Client: My target, a bacterial DUF721 domain-containing protein, offers greasy helical side chains mixed with charged ones, beside an exposed loop. How can a minibinder cover the grease while satisfying the polar groups?

Target: MSRRSPLRQPIPVGEVLQKILKPADLRLTEQRARIRWAWEQAVAEQFKAQSRLVDYQRKILWIEVPSSLWMQELQFVKPQILANLNELLGSGVVNDLRFRIGTEKQAKC

Starting binder, 85 residues: MVSKKEAKRLLRRFKKALRAFVRAWRALKRAQKEGDGKKTRKALRAFKREQRRARKEVKKLHKNGVISPLDADFVFYLLDQYAKQ

This is the structural model for those sequences.
């Protein structure tokens, strides 16, 4: 009883979460939830209201933007967003961001 | 650094808090679906209490090195997603 085995590295929390959180509760898989979380951390605040993560397939994130002007703005910062995503998720999870113009627009008039 | 035995104890506490959090969330969703205003207010208070308790357990896991800082942030994010439902 006198020896203790120290924890050498943090435990991945995902195994604990999936045993208790059911996909039906959030309509999310863990990978999809991590990608949404990472997107919200990776994009600068000024772009958050003007961009919406709509899909993740074949390691490509699809982002809706309200206009071609915002598409240009996001294209300019795309390399930094990808770098931030890779830091949060690890390499090989998101290979590209692609943008398309969406229909849901909040106009202040 | 904590022992593996202490890490297991902290994880058990976290799991218990997370189950209580999910039960409180489901009770809130049921009360909302039934349209009972008094039941909803009571369930909301219980949900907020269990959210605070679950967040405290995440902080303990992180402080003691049981989970990484990124995993702690991810769990906080998930708890907030339940609150937005």
């Amino acid at each position: 009883m006198s020896r203790r085995s120290p924890l050498r590295q943090p435990i991945p929390v995902g195994e604990v979460l999936q045993k208790i959180l059911k996909p039906a509760d959030l309509r999310l898989t863990e990978q999809r939830a991590r990608i949404r979380w990472a997107w919200e951390q990776a994009v600068a605040e000024q772009f958050k209201a003007q961009s919406r993560l709509v899909d993740y397939q074949r390691k490509i994130l699809w982002i809706e933007v309200p206009s071609s002007l915002w598409m240009q703005e996001l294209q300019f910062v795309k390399p930094q967003i990808l770098a931030n995503l890779n830091e949060l998720l690890g390499s090989g999870v998101v290979n590209d961001l692609r943008f398309r113009i969406g229909t849901e627009k909040q106009a202040k008039c | 650094m904590v022992s593996k035995k202490e890490a297991k104890r902290l994880l058990r506490r976290f799991k218990k808090a997370l189950r209580a959090f999910v039960r409180a969330w489901r009770a809130l969703k049921r009360a909302q679906k039934e349209g009972d205003g008094k039941k909803t207010r009571k369930a909301l208070r219980a949900f907020k209490r269990e959210q605070r308790r679950a967040r405290k357990e995440v902080k303990k896991l992180h402080k003691n090195g049981v989970i990484s800082p990124l995993d702690a942030d991810f769990v906080f994010y998930l708890l907030d997603q339940y609150a937005k439902q």

Consultant: Each design mutates the current lead and is compared with it. Every structure and outcome here is computed, not measured.

Client: Rate K15F with V22K as a change to binding.

Consultant: Harmful, most likely. Binder K15 lies against target V16 and I20, while binder V22 grazes I20, L21 and D25. The variant cannot be placed reliably, so neither mutation can be singled out.

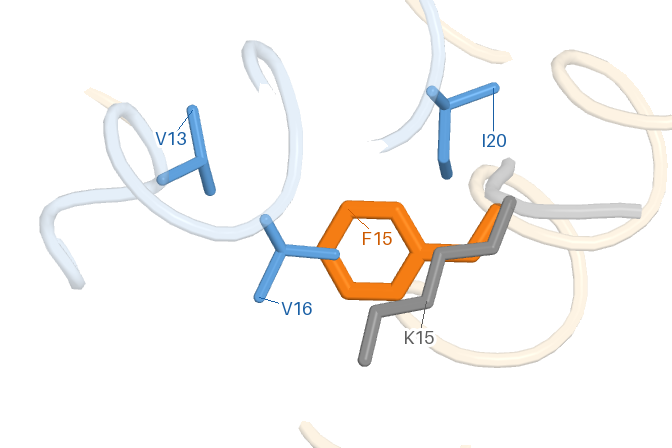
Binder K15F near target V13, V16 and I20, with the old side chain gray, the new orange and target residues blue. Here and below, any dashes link polar atoms that lie close in one sampled model; the discussion ignores those that don't recur across predictions.

Client: Does Y77V with Q81E bind more tightly?

Consultant: Yes, it is predicted to, and it becomes the current lead. Valine keeps the tyrosine's contacts with target R36 and W37, trading E40 for A33. Binder Q81 only brushes target L26, whereas glutamate meets T29, R32 and A33 and forms a salt bridge with R36. That charge pairing plausibly helps, though the mutations share the credit.

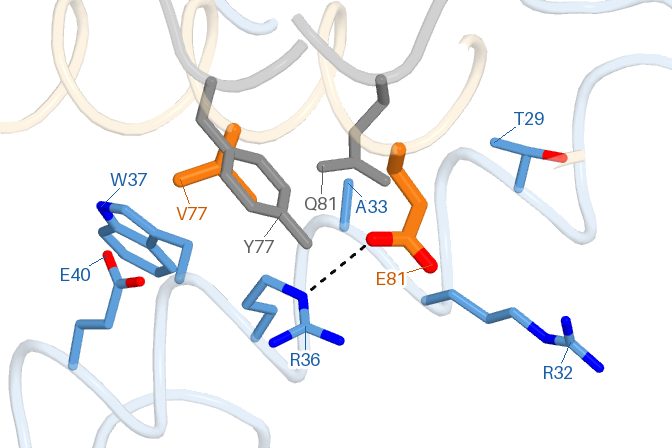
Y77V and Q81E among target T29, R32, A33, R36, W37 and E40.

Client: Does K4R with Y82E compromise recognition?

Consultant: Yes, in the prediction. Binder position 4 swaps a backbone hydrogen bond with target S5 for contact with L7. Binder Y82 covers target L26 and T29 and hydrogen-bonds to the L26 backbone, but glutamate holds no lasting contact. I suspect the lost ring.

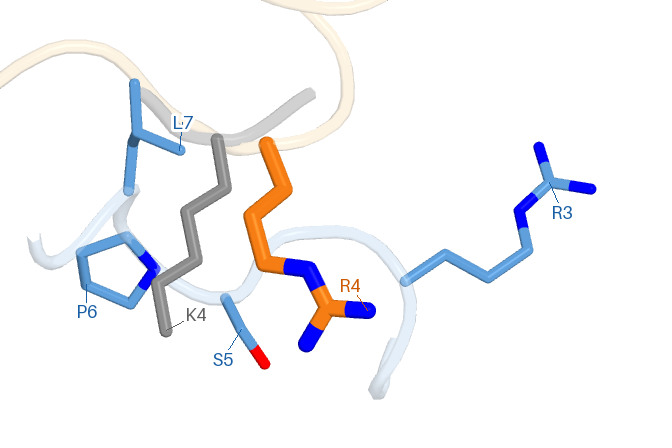
K4R beside target S5, P6 and L7.

Client: How does F74Q alter recognition?

Consultant: Predicted recognition worsens sharply. Binder F74 nestles among target L17, A33, R34 and W37, and with glutamine no dependable complex emerges. A polar amide is probably a poor substitute for a large nonpolar ring here.

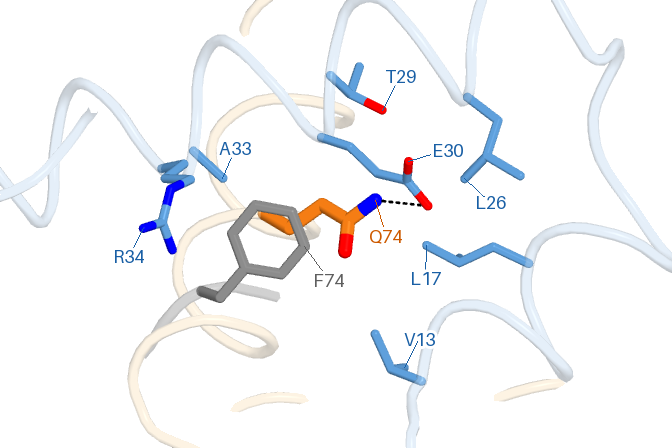
F74Q amid target L17, A33 and R34.

Client: Would you keep A7S with L70Y?

Consultant: Drop it; modelled binding suffers. Binder A7 skims target L7, and serine has no steady partner. Binder L70 touches target W37 and Q41, with a backbone hydrogen bond to W37; tyrosine retains only the W37 packing. Either loss could matter.

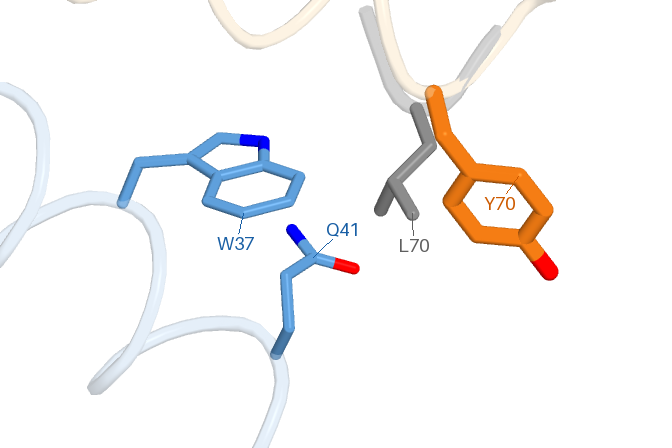
L70Y next to target W37 and Q41.

Client: True or false: D71E changes binding very little.

Consultant: False; predicted binding deteriorates badly. Binder D71 rests against target V13 and hydrogen-bonds to its backbone. Glutamate touches I11 instead, and the backbone bonds from binder V2 and V66 to target L7 and I11 vanish. The charge is unchanged, so the extra carbon apparently spoils the geometry.

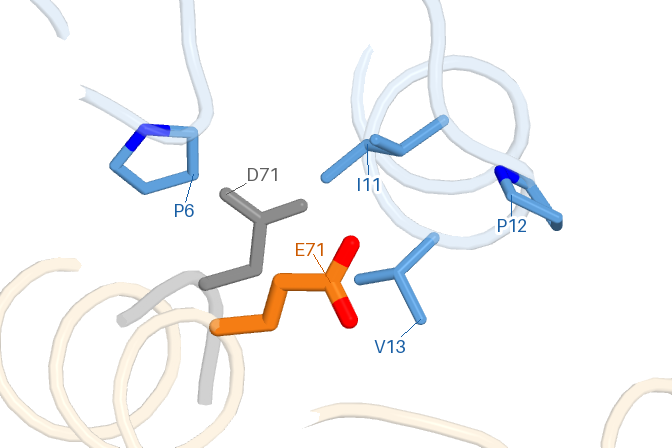
D71E by target I11, P12 and V13.

Client: How do you rate S68Y with Y82S?

Consultant: Very harmful, most likely. Binder S68 sits against target P10, and binder Y82 against L26 and T29. The variant has no trustworthy placement; crowding at the loop or losing the ring could be responsible.

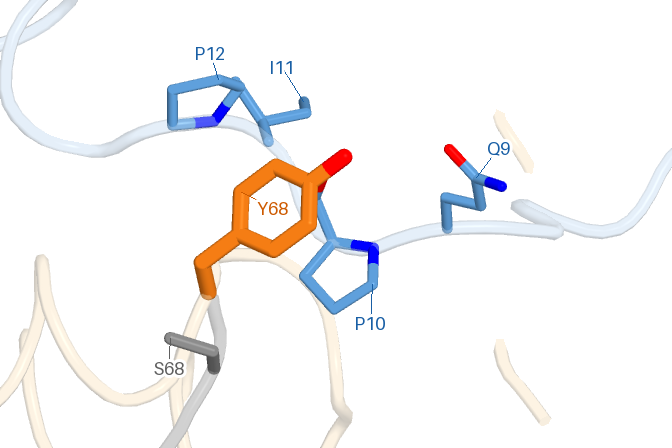
S68Y near target P10, with the variant overlaid on the earlier design's pose.

Client: Is V22F with F74M a tighter binder?

Consultant: No, it is predicted to be much weaker. Binder V22 contacts target L26, and binder F74 occupies its niche by A33, R34 and W37. The new arrangement is unresolved. Methionine may lack the necessary shape, but the bulkier residue 22 clouds that inference.

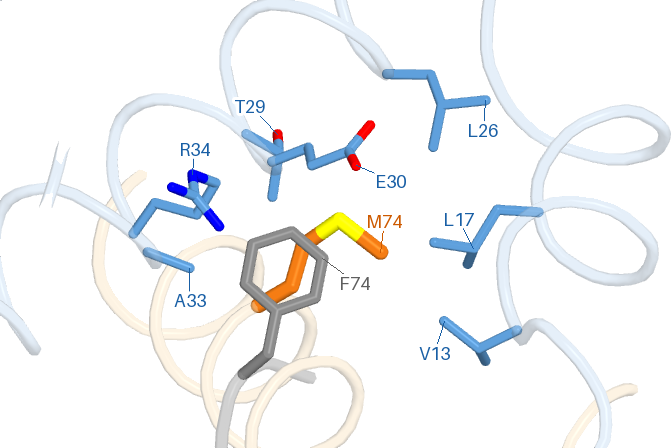
F74M among target L17, A33 and R34.

Client: Does K4R alone compromise recognition?

Consultant: No, predicted recognition is about the same, so the current lead stays. The backbone bond to target S5 goes and arginine approaches the like-charged target R8, while binder M1 gains contact with L7. This points to Y82E as the problem in the earlier pair.

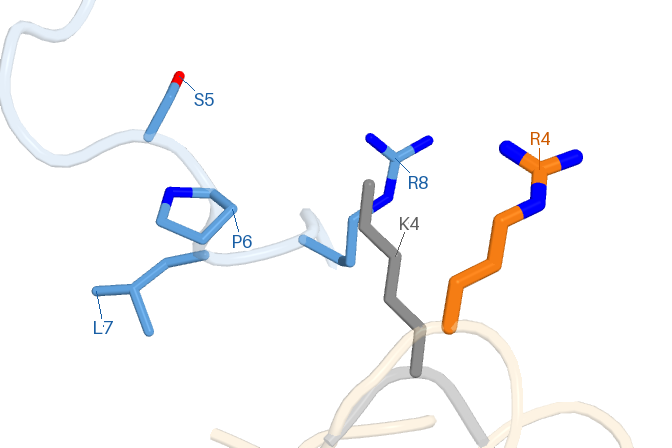
K4R near target S5, L7 and R8.

Client: What do L78Y and K84E do to recognition?

Consultant: It worsens greatly in the model, leaving no credible pose. Binder L78 fits against target L21, E30 and A33, while binder K84 sits near the like-charged R36. Reversing that charge looks helpful on paper, so I suspect the tyrosine, without proof.

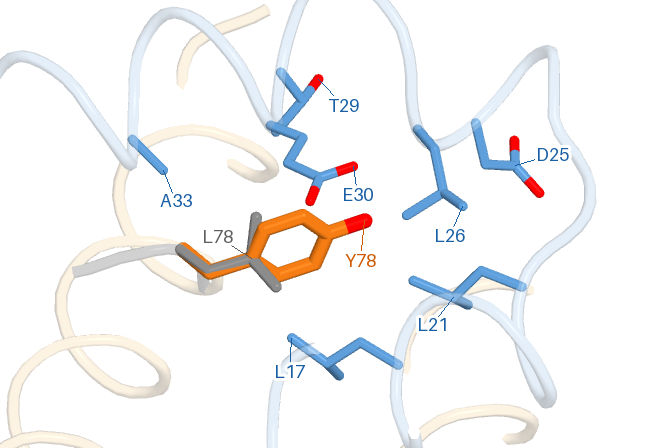
L78Y beside target L21, E30 and A33.

Client: Keep or drop L78I?

Consultant: Drop it; expected binding suffers. The binder shifts, and position 78 leaves target L21, E30 and A33 for L26 and L28. Binder F14 loses target L17, and binder V22 and W25 lose L26. Isoleucine branches closer to the backbone, suggesting that shape matters alongside greasiness.

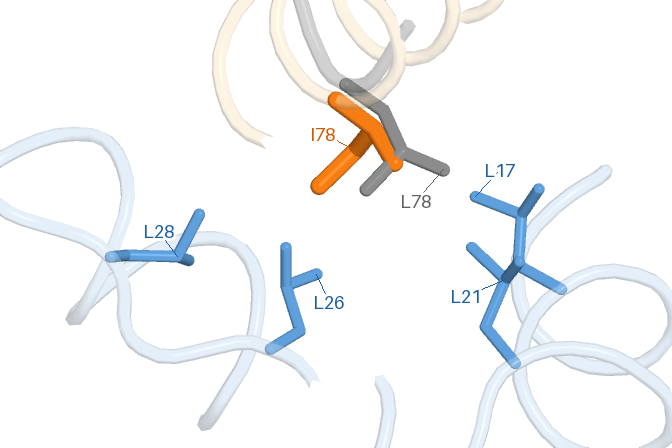
L78I near target L21, L26 and L28, with the old binder overlaid on the new pose.

Client: True or false: F14W with L78F makes little difference.

Consultant: False; computed binding deteriorates. Binder position 14 still touches target V16 and L17. Phenylalanine at 78 keeps leucine's partners and adds L17, L26 and T29, but binder V22 and W25 lose target L26. Added bulk may gain local contact at its neighbours' expense.

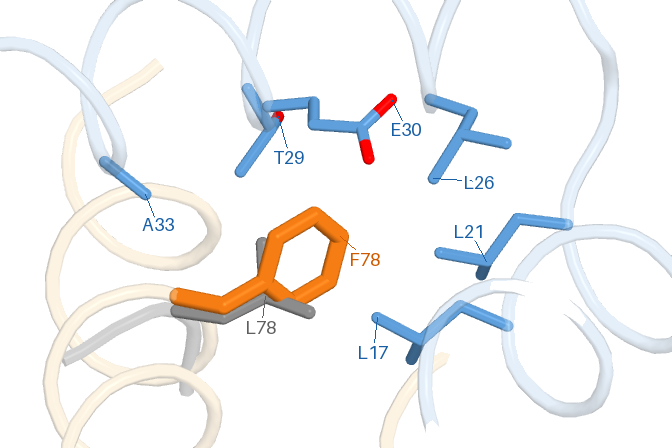
L78F surrounded by target L17, L21, L26, T29, E30 and A33.

Client: How would you rate L18F?

Consultant: Beneficial, most likely, and it becomes the current lead. Binder L18 reaches only target I20, whereas phenylalanine spans L17, I20 and L21. Binder F74 and L78 give up L17 and L21 respectively, so the ring seems to take over covering this hydrophobic patch.

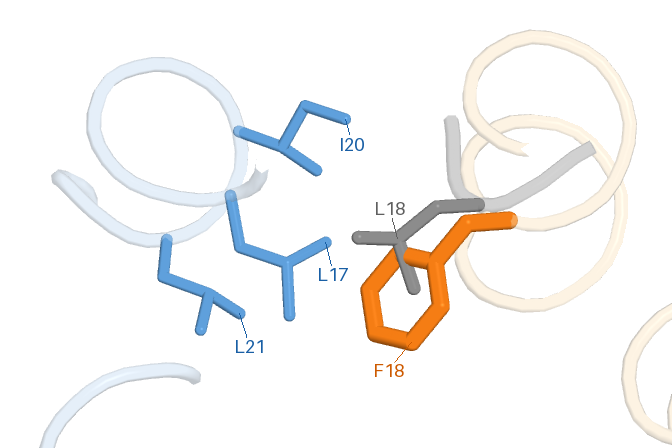
L18F against target L17, I20 and L21.

Client: On this lead, does K4R tighten binding?

Consultant: No, it is predicted to bind about as tightly, and is not carried forward. Both residues touch target S5 and hydrogen-bond to it through the backbone, which presumably makes the side chain less important.

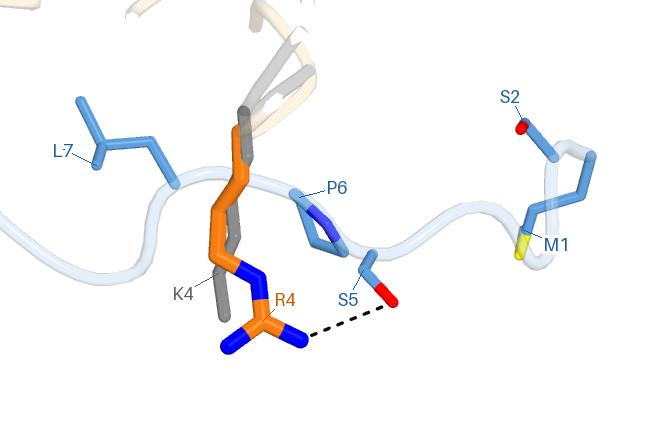
K4R alongside target S5, P6 and L7.

Client: Do F74Y and L78N compromise recognition?

Consultant: Yes, severely, by prediction. Binder F74 and L78 both contact target E30 and A33, with F74 also reaching R34 and W37. No convincing complex remains. Both mutations add polar groups that may be costly to bury.

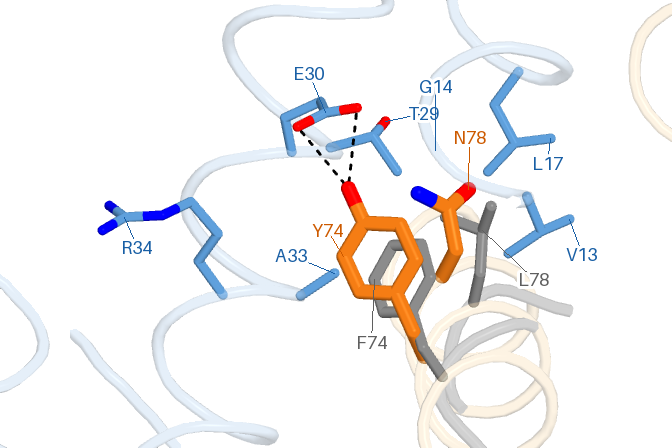
F74Y and L78N near target E30, A33 and R34.

Client: How does L11T with L78Q affect recognition?

Consultant: Modelled recognition is far worse. Binder L11 leans on target V16, and binder L78 on E30 and A33. The variant's position is uncertain, but replacing both leucines with polar residues plausibly weakens two nonpolar contacts at once.

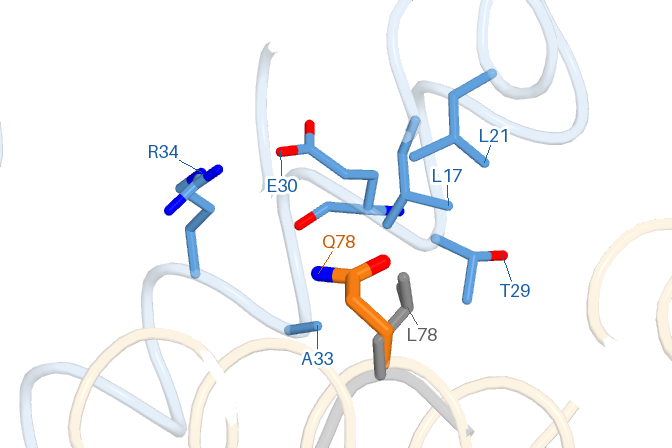
L78Q by target E30 and A33, with the variant overlaid on the earlier design's pose.

Client: Would you keep F18Y with L70F?

Consultant: Drop it; predicted binding suffers heavily. Binder F18 covers target L17, I20 and L21, and binder L70 meets W37 and Q41. The variant finds no reliable fit. A hydroxyl in the greasy patch or extra bulk beside W37 could explain it.

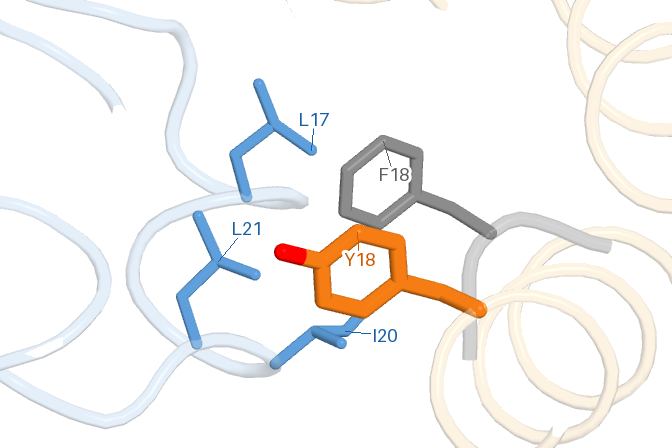
F18Y facing target L17, I20 and L21.

Client: True or false: R26Y with Y82F leaves binding much the same.

Consultant: False; predicted binding improves, making this the current lead. Binder R26 forms a salt bridge with target D25; tyrosine hydrogen-bonds to D25 instead and lies against both it and L26. Binder F82 loses tyrosine's hydrogen bond but still covers target L26 and T29. The ring appears to matter more than the hydroxyl there, though neither mutation is isolated.

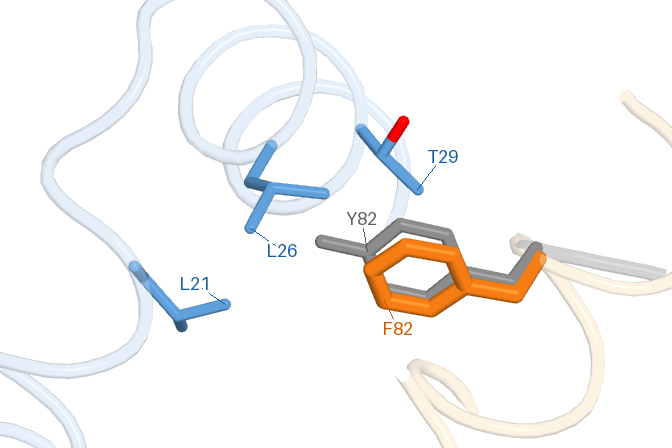
Y82F beside target L21, L26 and T29.

Client: Which design is best overall?

Consultant: That one, carrying L18F, R26Y, Y77V, Q81E and Y82F. It is predicted to bind far better than the start, with a confidently modelled interface.

Final binder: MVSKKEAKRLLRRFKKAFRAFVRAWYALKRAQKEGDGKKTRKALRAFKREQRRARKEVKKLHKNGVISPLDADFVFVLLDEFAKQ

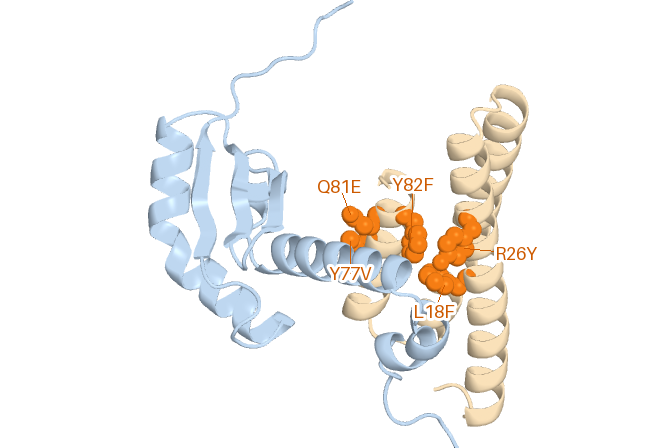
The final complex, with the target pale blue, the binder pale orange and side chains differing from the start as orange spheres.

Client: So what does this target want?

Consultant: The predictions favor nonpolar coverage from two binder helices. On the first, L11, F14 and F18 cover target V16, L17, I20 and L21. On the third, they favor phenylalanine at 74 beside target A33, R34 and W37, leucine at 70 and 78, and a ring at 82 over target L26 and T29.

Among polar contacts, they favor short aspartate at binder 71 for the target V13 backbone. Glutamate at 81, pairing with target R36, and tyrosine at 26, bonding to target D25, are favored too, each alongside its companion mutation. Binder position 4 tolerates lysine or arginine.

Avoid lengthening binder 71, making 74 polar, removing the ring at 82, or reshaping 78. Every design replacing that leucine is predicted to fare worse, although only isoleucine is examined alone.